# An antibody Fv on the helical face of an AraC/XylS-type protein

The binder covers a surface formed by two helical stretches and their neighboring loops, where hydrophobic side chains lie among polar and charged ones. This surface belongs to an HTH araC/xylS-type domain-containing protein from Nylescharonvirus.

Target sequence: MARHPEYDHDFILNVSIQNISKGKSGLEFYKDAGFYSYRSFQQYLRRKGTSLRKIKKSLKGENNGVNRK

Starting Fv: VH: QVQLQESGPGLVKPSETLSLTCTVSGGSITNIVYAWTWIRQSPGKGLEWIGHIYHSGSTNYNPSLKSRLTISIDTSKTQFSLKLSSVTAADTAIYYCVRGVARLYFDIWGQGTMVTVSS VL: DIQMTQSPSSLSASVGDRVTITCQASQDVRDNLNWYQQKPGKAPKLLIYDANKLQTGVPSRFSGSGSGTDFTFTISSLQPEDIATYFCQHGYRSPPAFGGGTKVEIK

In silico complex, binder last:
């Protein structure tokens, strides 16, 4: 089982944003996002056209007014 | 800077479809963390999250509205839209288009547009 | 669904007063509690996100605290321009939900 079947993309994205905002790595939180391995978490994000790196970069984007630090 | 503007008819007859468009200017709608969101406000229910759409086309809807609700995105026009079918007086509200950081918080709001459902 | 109970529903205070508004979630929302200001005829404006983080450009007299189910919003020294309705909102689970609002007036 690659991930918890009841965790949808919105949940996985929200958990990722919250943990990245707290300075945590994907290795620290992939289980909270519902994945049994870090590799399966990375693969899921890749299939969705994204990555933890892209999510982190998106949170630091120039055109948002949110202070994340 | 990013701005959101609602457009659409302010008066809709009962049983018809409410249709609104949000135009996003001053920025891109391709950022994966942004949920392009509809929220409404009425005296009876206060602020109510309707639903959102990501640039990918993925949607989430409030269960209370899901059977009547469609949210769509047109990336070529930098627009997203709301259709709410079979409206009643209970759907009378100010409708806001809103940029969410996912569903977590809502950092940019349109000015809102009043929609009245009346014969 | 998670309900947000906000109190008081209204309050009057003098300029310079410390104003405190509370919000209670029916279930644990962790830190995922935000505060908005809405002036008459305007859209809500985000002031505080993730319980206690100040949005860029928001005056430091605004603050938030709490976690889990009990949250507090504070204006340390009320100014005339702070007349507004204030809302809490959780984003922990779908659907996100808002409190009923607190109308703040100057007496």
């Amino acid at each position: 089982m690659a991930r918890h079947p009841e965790y949808d993309h919105d949940f996985i994205l929200n958990v990722s944003i919250q943990n990245i905002s707290k300075g945590k790595s994907g290795l620290e939180f992939y289980k909270d996002a519902g994945f049994y391995s870090y590799r399966s978490f990375q693969q899921y994000l890749r299939r969705k056209g994204t990555s933890l790196r892209k999510i982190k970069k998106s949170l630091k984007g120039e055109n948002n007014g949110v202070n994340r630090k | 800077q990013v701005q959101l503007q609602e457009s659409g008819p302010g008066l809709v007859k009962p049983s018809e479809t409410l249709s609104l468009t949000c135009t996003v200017s001053g920025g891109s709608i391709t950022n994966i963390v942004y949920a392009w969101t509809w929220i409404r406000q009425s005296p009876g229910k206060g602020l109510e999250w309707i639903g959102h759409i990501y640039h990918s086309g993925s949607t989430n809807y409030n269960p209370s509205l899901k059977s009547r609700l469609t949210i769509s995105i047109d990336t070529s026009k930098t627009q997203f839209s709301l259709k709410l079918s079979s409206v009643t007086a209970a759907d009378t509200a100010i409708y806001y288009c809103v940029r969410g950081v996912a569903r977590l918080y809502f950092d940019i709001w349109g000015q809102g547009t009043m929609v009245t459902v009346s014969s | 669904d998670i309900q947000m109970t906000q109190s008081p529903s209204s309050l009057s205070a003098s300029v310079g007063d410390r104003v405190t508004i509370t919000c209670q979630a029916s279930q644990d929302v962790r830190d995922n509690l935000n505060w908005y200001q809405q002036k008459p005829g305007k859209a809500p404006k985000l002031l505080i996100y993730d319980a206690n983080k100040l949005q860029t450009g928001v005056p430091s007299r605004f603050s938030g605290s709490g976690s889990g189910t009990d949250f507090t919003f504070t204006i340390s020294s009320l100014q005339p321009e702070d007349i507004a309705t204030y809302f809490c909102q959780h984003g922990y689970r779908s659907p996100p939900a808002f409190g009923g609002g607190t109308k703040v007036e100057i007496k």

Every structure and binding change described here is a computational prediction, not an experimental observation. Residues are numbered sequentially along each chain.

At the start, CDR-H1 rests on the target from Thr50 to Leu59, CDR-H2 meets target Asp10 and Leu13, and CDR-H3 spans target Asp10 to Gln18. Each candidate is built from the best design so far, the incumbent, and compared with it.

## The heavy-chain loops across the helices

Problem: What is the combined effect of heavy-chain Ile32→Ala / heavy-chain Ser56→Met / light-chain Arg93→Phe?

Solution: The candidate is predicted to bind better and becomes the incumbent. In CDR-H1, alanine keeps contact with target Thr50 but gives up Lys54 and Ile55. In CDR-H2, methionine reaches target His9 and Lys48, where serine had no steady partner. Light-chain position 93, in CDR-L3, has no stable contact before or after. The pose shifts: heavy-chain Asn60 gains a hydrogen bond to target Asp8, while CDR-L1 loses its polar links to target Gln18 and Lys22. No single swap can take the credit.

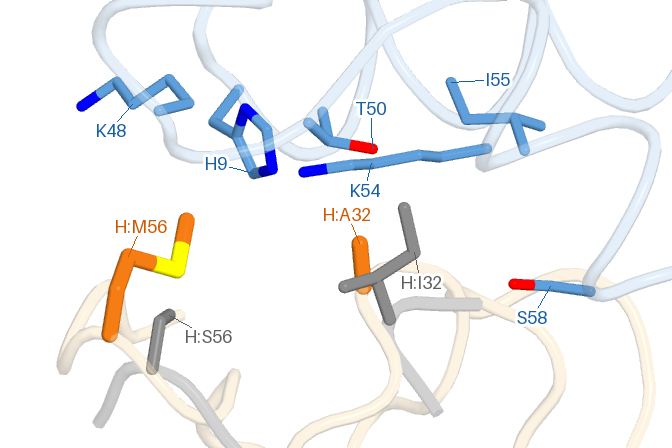
Heavy-chain Ile32→Ala / Ser56→Met near target His9, Lys48, Thr50, Lys54 and Ile55, with old side chains gray, new ones orange and target residues blue. Dashes in these pictures mark polar contacts in a single prediction; only those that persist from model to model count as bonds in the text.

Problem: How does heavy-chain Leu104→Asp in CDR-H3 fare?

Solution: It is predicted to bind worse, so leucine stays. Leucine lies against target Asn14, Ile17 and Gln18, whereas aspartate offers only a hydrogen bond to Asn14. Heavy-chain Val33 also loses target Ile55. A short, charged side chain is probably a poor cover for this partly hydrophobic patch.

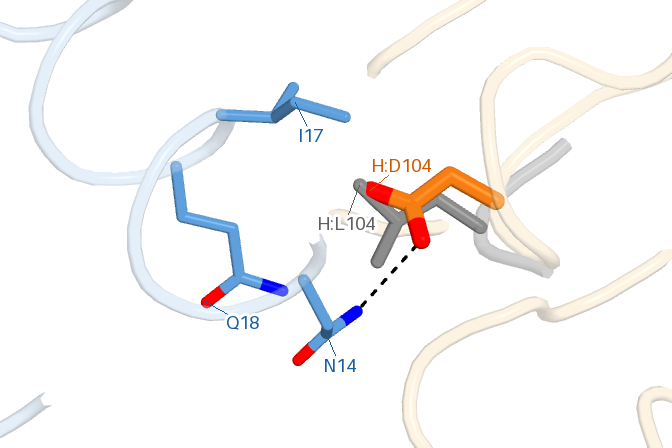
Heavy-chain Leu104→Asp beside target Asn14, Ile17 and Gln18.

Problem: What follows from heavy-chain Tyr54→Trp in CDR-H2?

Solution: This candidate is expected to be a much weaker binder. Like tyrosine, tryptophan contacts target His9 and Leu13 and hydrogen-bonds to Asp10. The losses lie elsewhere: heavy-chain Ala32 leaves target Thr50, heavy-chain Asn60 loses its bond to target Asp8, and heavy-chain Arg103 loses its salt bridge to target Asp10. The larger ring may fit only at its neighbors' expense.

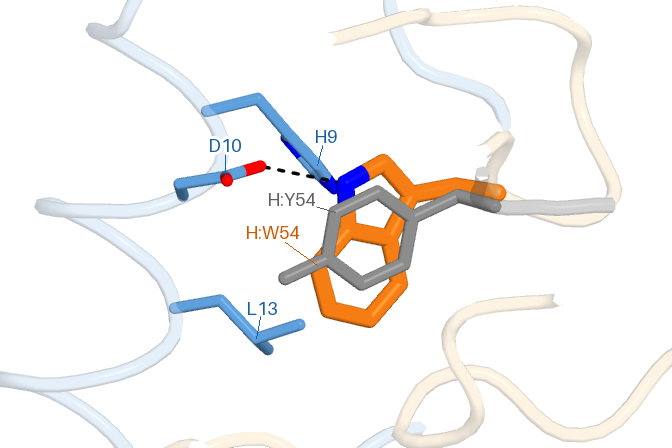
Heavy-chain Tyr54→Trp with target His9, Asp10 and Leu13.

Problem: Where does heavy-chain Asn31→Tyr in CDR-H1 leave the design?

Solution: It comes out far behind in the prediction. Asparagine hydrogen-bonds to target Ser58. The tyrosine variant cannot be placed reliably on the target, so its contacts offer no explanation.

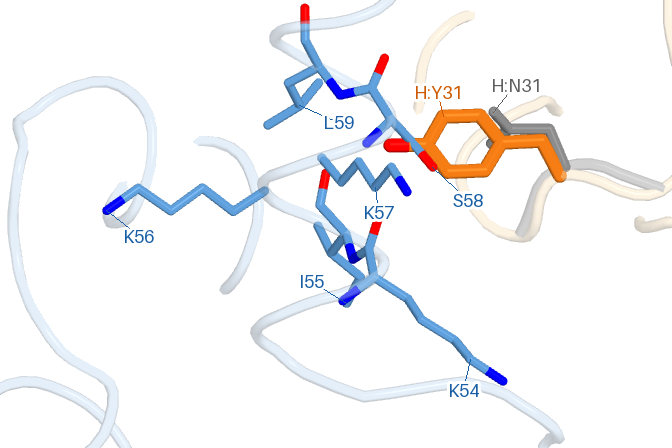
Heavy-chain Asn31→Tyr, overlaid on the incumbent's pose, beside target Lys54 through Leu59.

Problem: What does heavy-chain Arg103→Leu do in CDR-H3?

Solution: The swap is predicted to improve binding greatly and is carried forward. Arginine's salt bridge to target Asp10 disappears, but leucine still rests against that residue, and its backbone hydrogen-bonds to target Asn14. Hydrogen bonds also form from the heavy-chain Ala32 backbone to target Ser58 and from light-chain Asn32 to target Gln18, although the contact with target Thr50 is lost. Leucine plausibly lets the loops settle in a way that outweighs the charge pair.

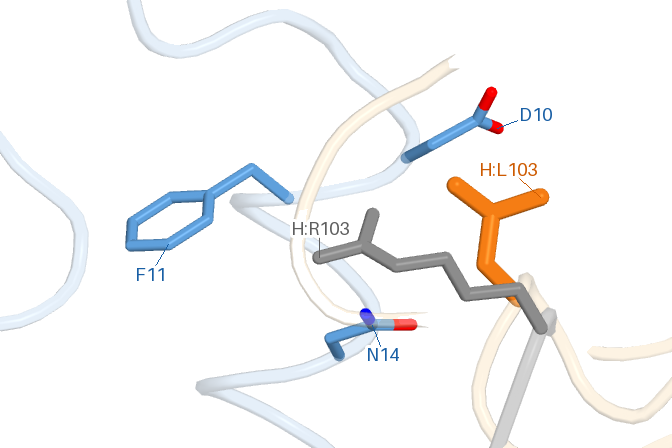
Heavy-chain Arg103→Leu near target Asp10, Phe11 and Asn14.

## Around target Asp10 and Asn14

Problem: How does heavy-chain His52→Met / heavy-chain Ser58→Tyr / light-chain Tyr92→Phe compare with the incumbent?

Solution: It is predicted to bind more weakly. In CDR-H2, methionine replaces histidine's hydrogen bond to target Asp10 with simple packing, and tyrosine lies against target His9 and Lys48, which serine only grazed. In CDR-L3, either ring contacts target Phe11. Depriving a carboxylate of a polar partner is a likely cost, though that swap is not tested alone.

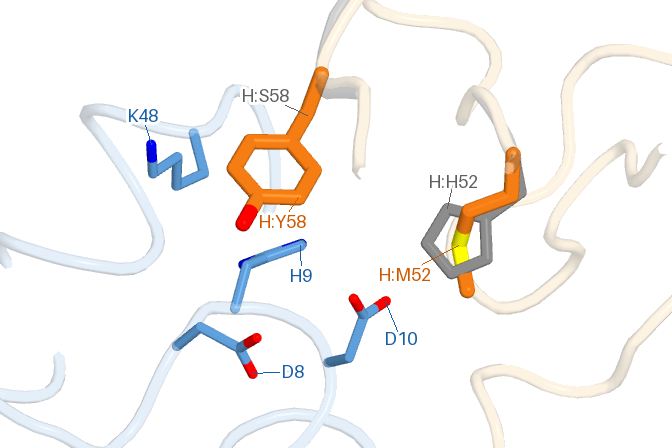
Heavy-chain His52→Met / Ser58→Tyr with target Asp8, His9, Asp10 and Lys48.

Problem: What results from heavy-chain Ala32→Ser / heavy-chain Leu103→Gly / light-chain Tyr92→Phe?

Solution: Together they are predicted to impair binding. Serine bonds to target Thr50 in place of alanine's backbone bond to target Ser58. Glycine gives up leucine's contact with target Asp10 and only brushes Asn14. In a shifted pose, phenylalanine extends its contacts from target Phe11 to Asn14, Val15 and Gln18, and light-chain Asp31 regains a salt bridge to target Lys22. These gains apparently fail to offset the losses, which include hydrogen bonds to target Asp8 and Gln18.

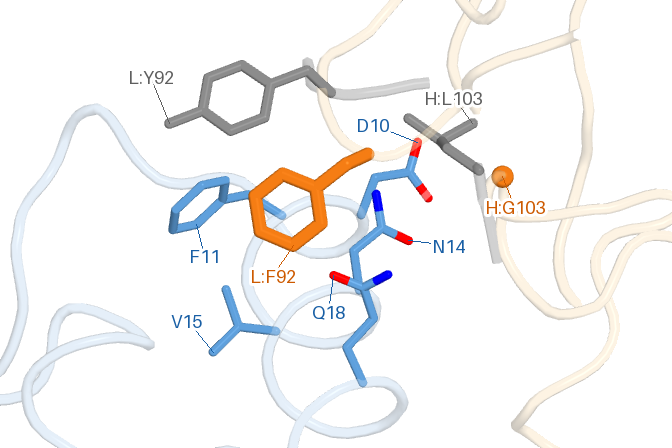
Heavy-chain Leu103→Gly / light-chain Tyr92→Phe near target Asp10, Phe11, Asn14, Val15 and Gln18.

Problem: How does the design respond to heavy-chain Tyr34→Phe / heavy-chain Asn60→Ser / light-chain Gly91→Arg?

Solution: A weaker binder is expected. In CDR-H1, phenylalanine meets target Glu62 more fully than tyrosine did, and in CDR-L3, arginine keeps glycine's backbone bond to target Asn14. In CDR-H2, asparagine bonds to both target Asp8 and Asp10, while the shorter serine reaches only Asp10. The pose also moves, and light-chain Tyr92 leaves target Phe11. Either loss could contribute.

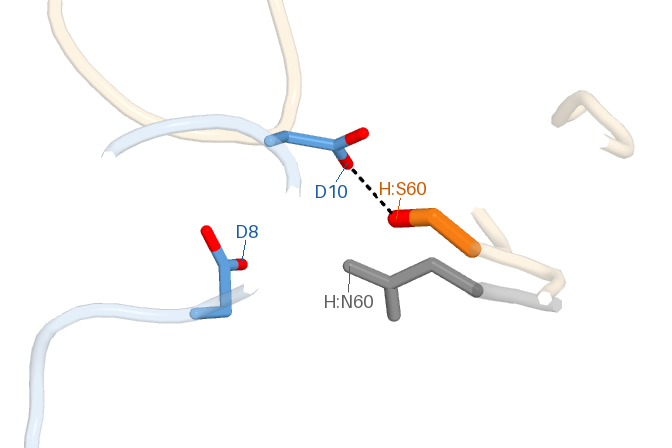
Heavy-chain Asn60→Ser beside target Asp8 and Asp10.

## The hydrophobic patch and its rim

Problem: What is the effect of heavy-chain Val33→Ile in CDR-H1?

Solution: Predicted binding is about the same, and valine stays. Both side chains nestle against target Ile17, Ile55, Ser58 and Leu59, so the extra carbon finds no new partner. The backbone bond from heavy-chain Ala32 to target Ser58 is lost with no evident net cost.

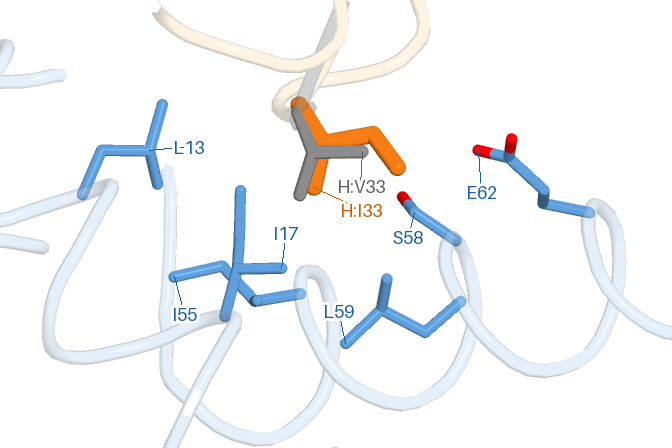
Heavy-chain Val33→Ile among target Ile17, Ile55, Ser58 and Leu59.

Problem: What happens with heavy-chain Tyr54→Ser?

Solution: The candidate is predicted to bind far worse. Serine keeps neither tyrosine's packing against target His9 and Leu13 nor its hydrogen bond to Asp10. The binder shifts, gaining a salt bridge to target Lys22 but losing links to Asp8, Lys48 and Ser58. Since tryptophan also falls behind, the site seems to need tyrosine's particular size and reach.

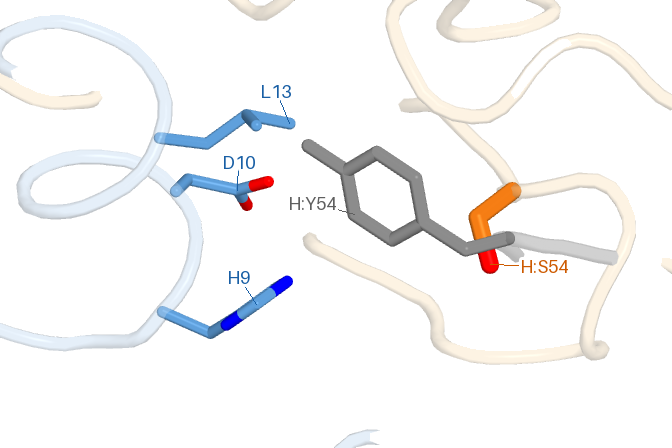
Heavy-chain Tyr54→Ser with target His9, Asp10 and Leu13.

Problem: How does light-chain Tyr92→Phe fare by itself?

Solution: It comes out level in the prediction and is not adopted. Both rings lean on target Phe11, so the hydroxyl appears dispensable. This suggests that the accompanying swaps caused the setbacks in the earlier candidates containing it.

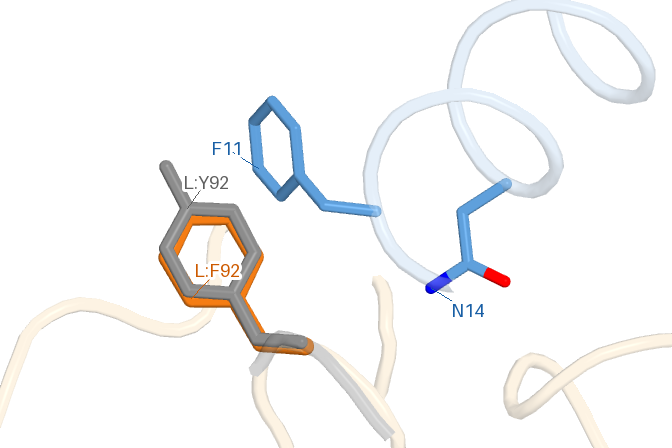
Light-chain Tyr92→Phe near target Phe11 and Asn14.

Problem: What does heavy-chain Thr59→Ala do in CDR-H2?

Solution: Binding is predicted to be essentially unchanged, and the incumbent stands. Neither residue holds a steady contact with the target. A position can belong to a CDR without taking part in the interface.

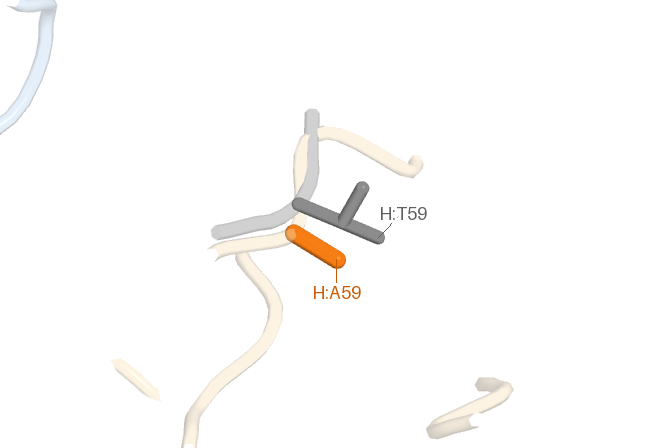
Heavy-chain Thr59→Ala, with no target residue near enough to be drawn.

Problem: Where does heavy-chain Asn31→Ser / Met56→Ser / Tyr105→Phe stand against the incumbent?

Solution: It is expected to bind about equally well and is not kept. Heavy-chain Ser31 preserves the hydrogen bond to target Ser58, with less packing. Heavy-chain Ser56 loses target His9 and only skims Lys48, and phenylalanine in CDR-H3 drops tyrosine's bond to target Glu62. Heavy-chain Ala32 loses its backbone bond too. The contacts do not explain why these losses cost so little.

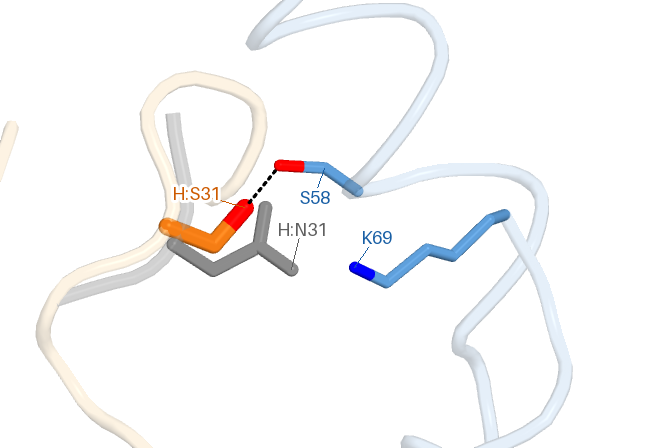
Heavy-chain Asn31→Ser beside target Ser58 and Lys69.

Problem: What comes of heavy-chain Tyr34→Trp?

Solution: The prediction shows little difference, so tyrosine remains. Tryptophan rests against target Glu62, which tyrosine scarcely reaches. Extra contact with this charged loop residue seems to be worth little.

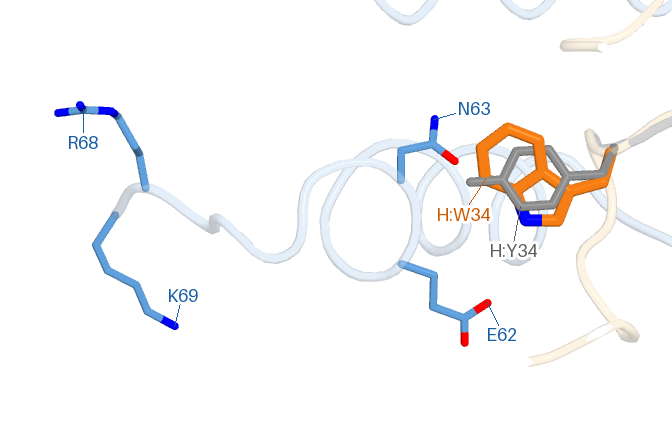
Heavy-chain Tyr34→Trp near target Glu62, Asn63, Arg68 and Lys69.

## CDR-H3 and CDR-H2 along the target's N-terminal helix

Problem: How does heavy-chain Leu103→Phe compare with the incumbent?

Solution: It is predicted to bind much more weakly. The ring touches target Asp10 and Asn14, but leucine's backbone bond to Asn14 is gone. The pose changes, breaking hydrogen bonds to target Asp8 and Ser58 and parting light-chain Tyr92 from target Phe11. A rigid ring may be too bulky to let the surrounding loops seat.

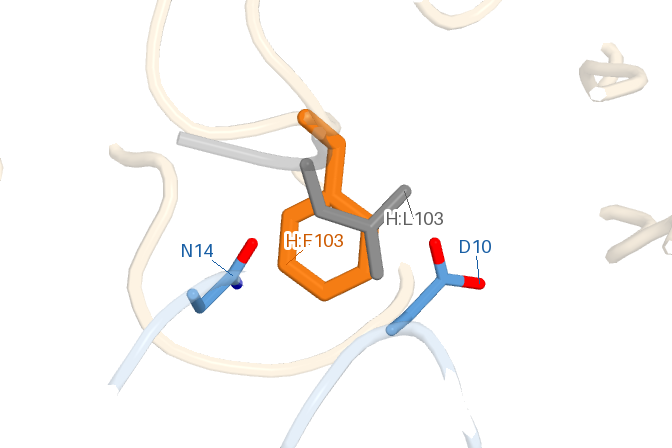
Heavy-chain Leu103→Phe with target Asp10 and Asn14.

Problem: What is the outcome of heavy-chain Asn31→Ser / heavy-chain Leu104→Met / light-chain Gly91→Asp?

Solution: The combination is predicted to impair binding severely. Serine still bonds to target Ser58, and methionine keeps leucine's contacts with target Asn14 and Ile17 but not Gln18. Aspartate loses glycine's backbone bond to target Asn14, and in the shifted pose light-chain Asn32 no longer bonds to target Gln18. A looser hold on this helix is a plausible cause, though the swaps cannot be separated.

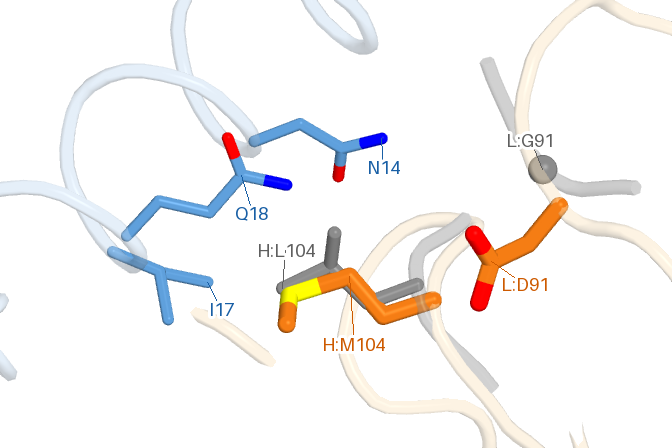
Heavy-chain Leu104→Met / light-chain Gly91→Asp beside target Asn14, Ile17 and Gln18.

Problem: What follows from heavy-chain Met56→Tyr?

Solution: The candidate is predicted to bind more tightly and becomes the incumbent. Tyrosine retains methionine's contacts with target His9 and Lys48, extends to Gly49 and Thr50, and adds a hydrogen bond to His9. Heavy-chain Ala32 also gains contact with target Lys54. A broad ring with a polar tip probably suits this spot, where a helix and a loop of the target meet.

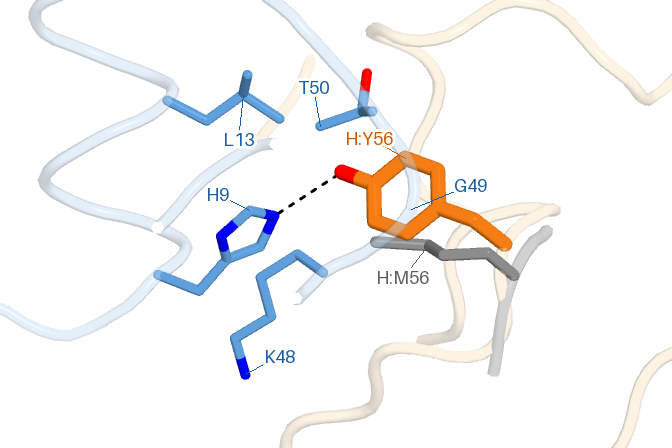
Heavy-chain Met56→Tyr among target His9, Lys48, Gly49 and Thr50.

Problem: How does heavy-chain Leu103→Tyr fare?

Solution: It comes out far behind in the prediction. Tyrosine touches target Asp10 but lacks leucine's backbone bond to Asn14. Heavy-chain Ala102 loses target Leu13, while light-chain Tyr92 and Phe93 lose target Phe11 and Tyr7, respectively. As with phenylalanine, aromatic bulk here appears to disturb neighboring contacts.

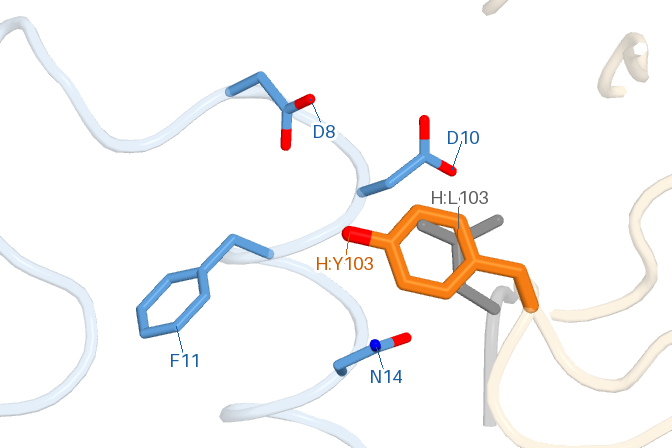
Heavy-chain Leu103→Tyr near target Asp8, Asp10, Phe11 and Asn14.

## The whole interface

The best design carries heavy-chain Ile32→Ala / Ser56→Tyr / Arg103→Leu and light-chain Arg93→Phe. It is predicted to bind far better than the starting Fv, and its interface is modelled with confidence.

Final Fv: VH: QVQLQESGPGLVKPSETLSLTCTVSGGSITNAVYAWTWIRQSPGKGLEWIGHIYHYGSTNYNPSLKSRLTISIDTSKTQFSLKLSSVTAADTAIYYCVRGVALLYFDIWGQGTMVTVSS VL: DIQMTQSPSSLSASVGDRVTITCQASQDVRDNLNWYQQKPGKAPKLLIYDANKLQTGVPSRFSGSGSGTDFTFTISSLQPEDIATYFCQHGYFSPPAFGGGTKVEIK

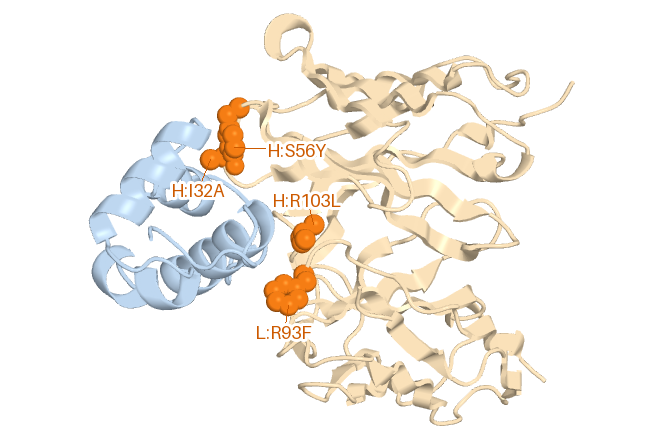
The whole final complex, with the target pale blue, the binder pale orange and side chains that differ from the start as orange spheres.

The predictions favor an interface carried mainly by the heavy chain. In CDR-H2, they favor heavy-chain Tyr54 against target His9, Asp10 and Leu13, and heavy-chain Tyr56 between target His9 and the Lys48 to Thr50 stretch. Both combine ring packing with a hydrogen bond. Heavy-chain His52 and Asn60 appear worth keeping as polar partners for the target's aspartates, though that evidence comes from combined swaps.

In CDR-H3, the predictions favor medium-sized aliphatic side chains: heavy-chain Leu103 by target Asp10 and Asn14, and heavy-chain Leu104 over target Asn14, Ile17 and Gln18. Valine or isoleucine at heavy-chain position 33 covers target Ile17, Ile55 and Leu59, and tyrosine or phenylalanine at light-chain position 92 serves for target Phe11.

The predicted choices to avoid on the heavy chain are arginine or an aromatic ring at 103, aspartate at 104, tryptophan or serine at 54, and tyrosine at 31. On this surface, the predictions favor side chains that fill their own site while leaving the contacts of neighboring loops intact.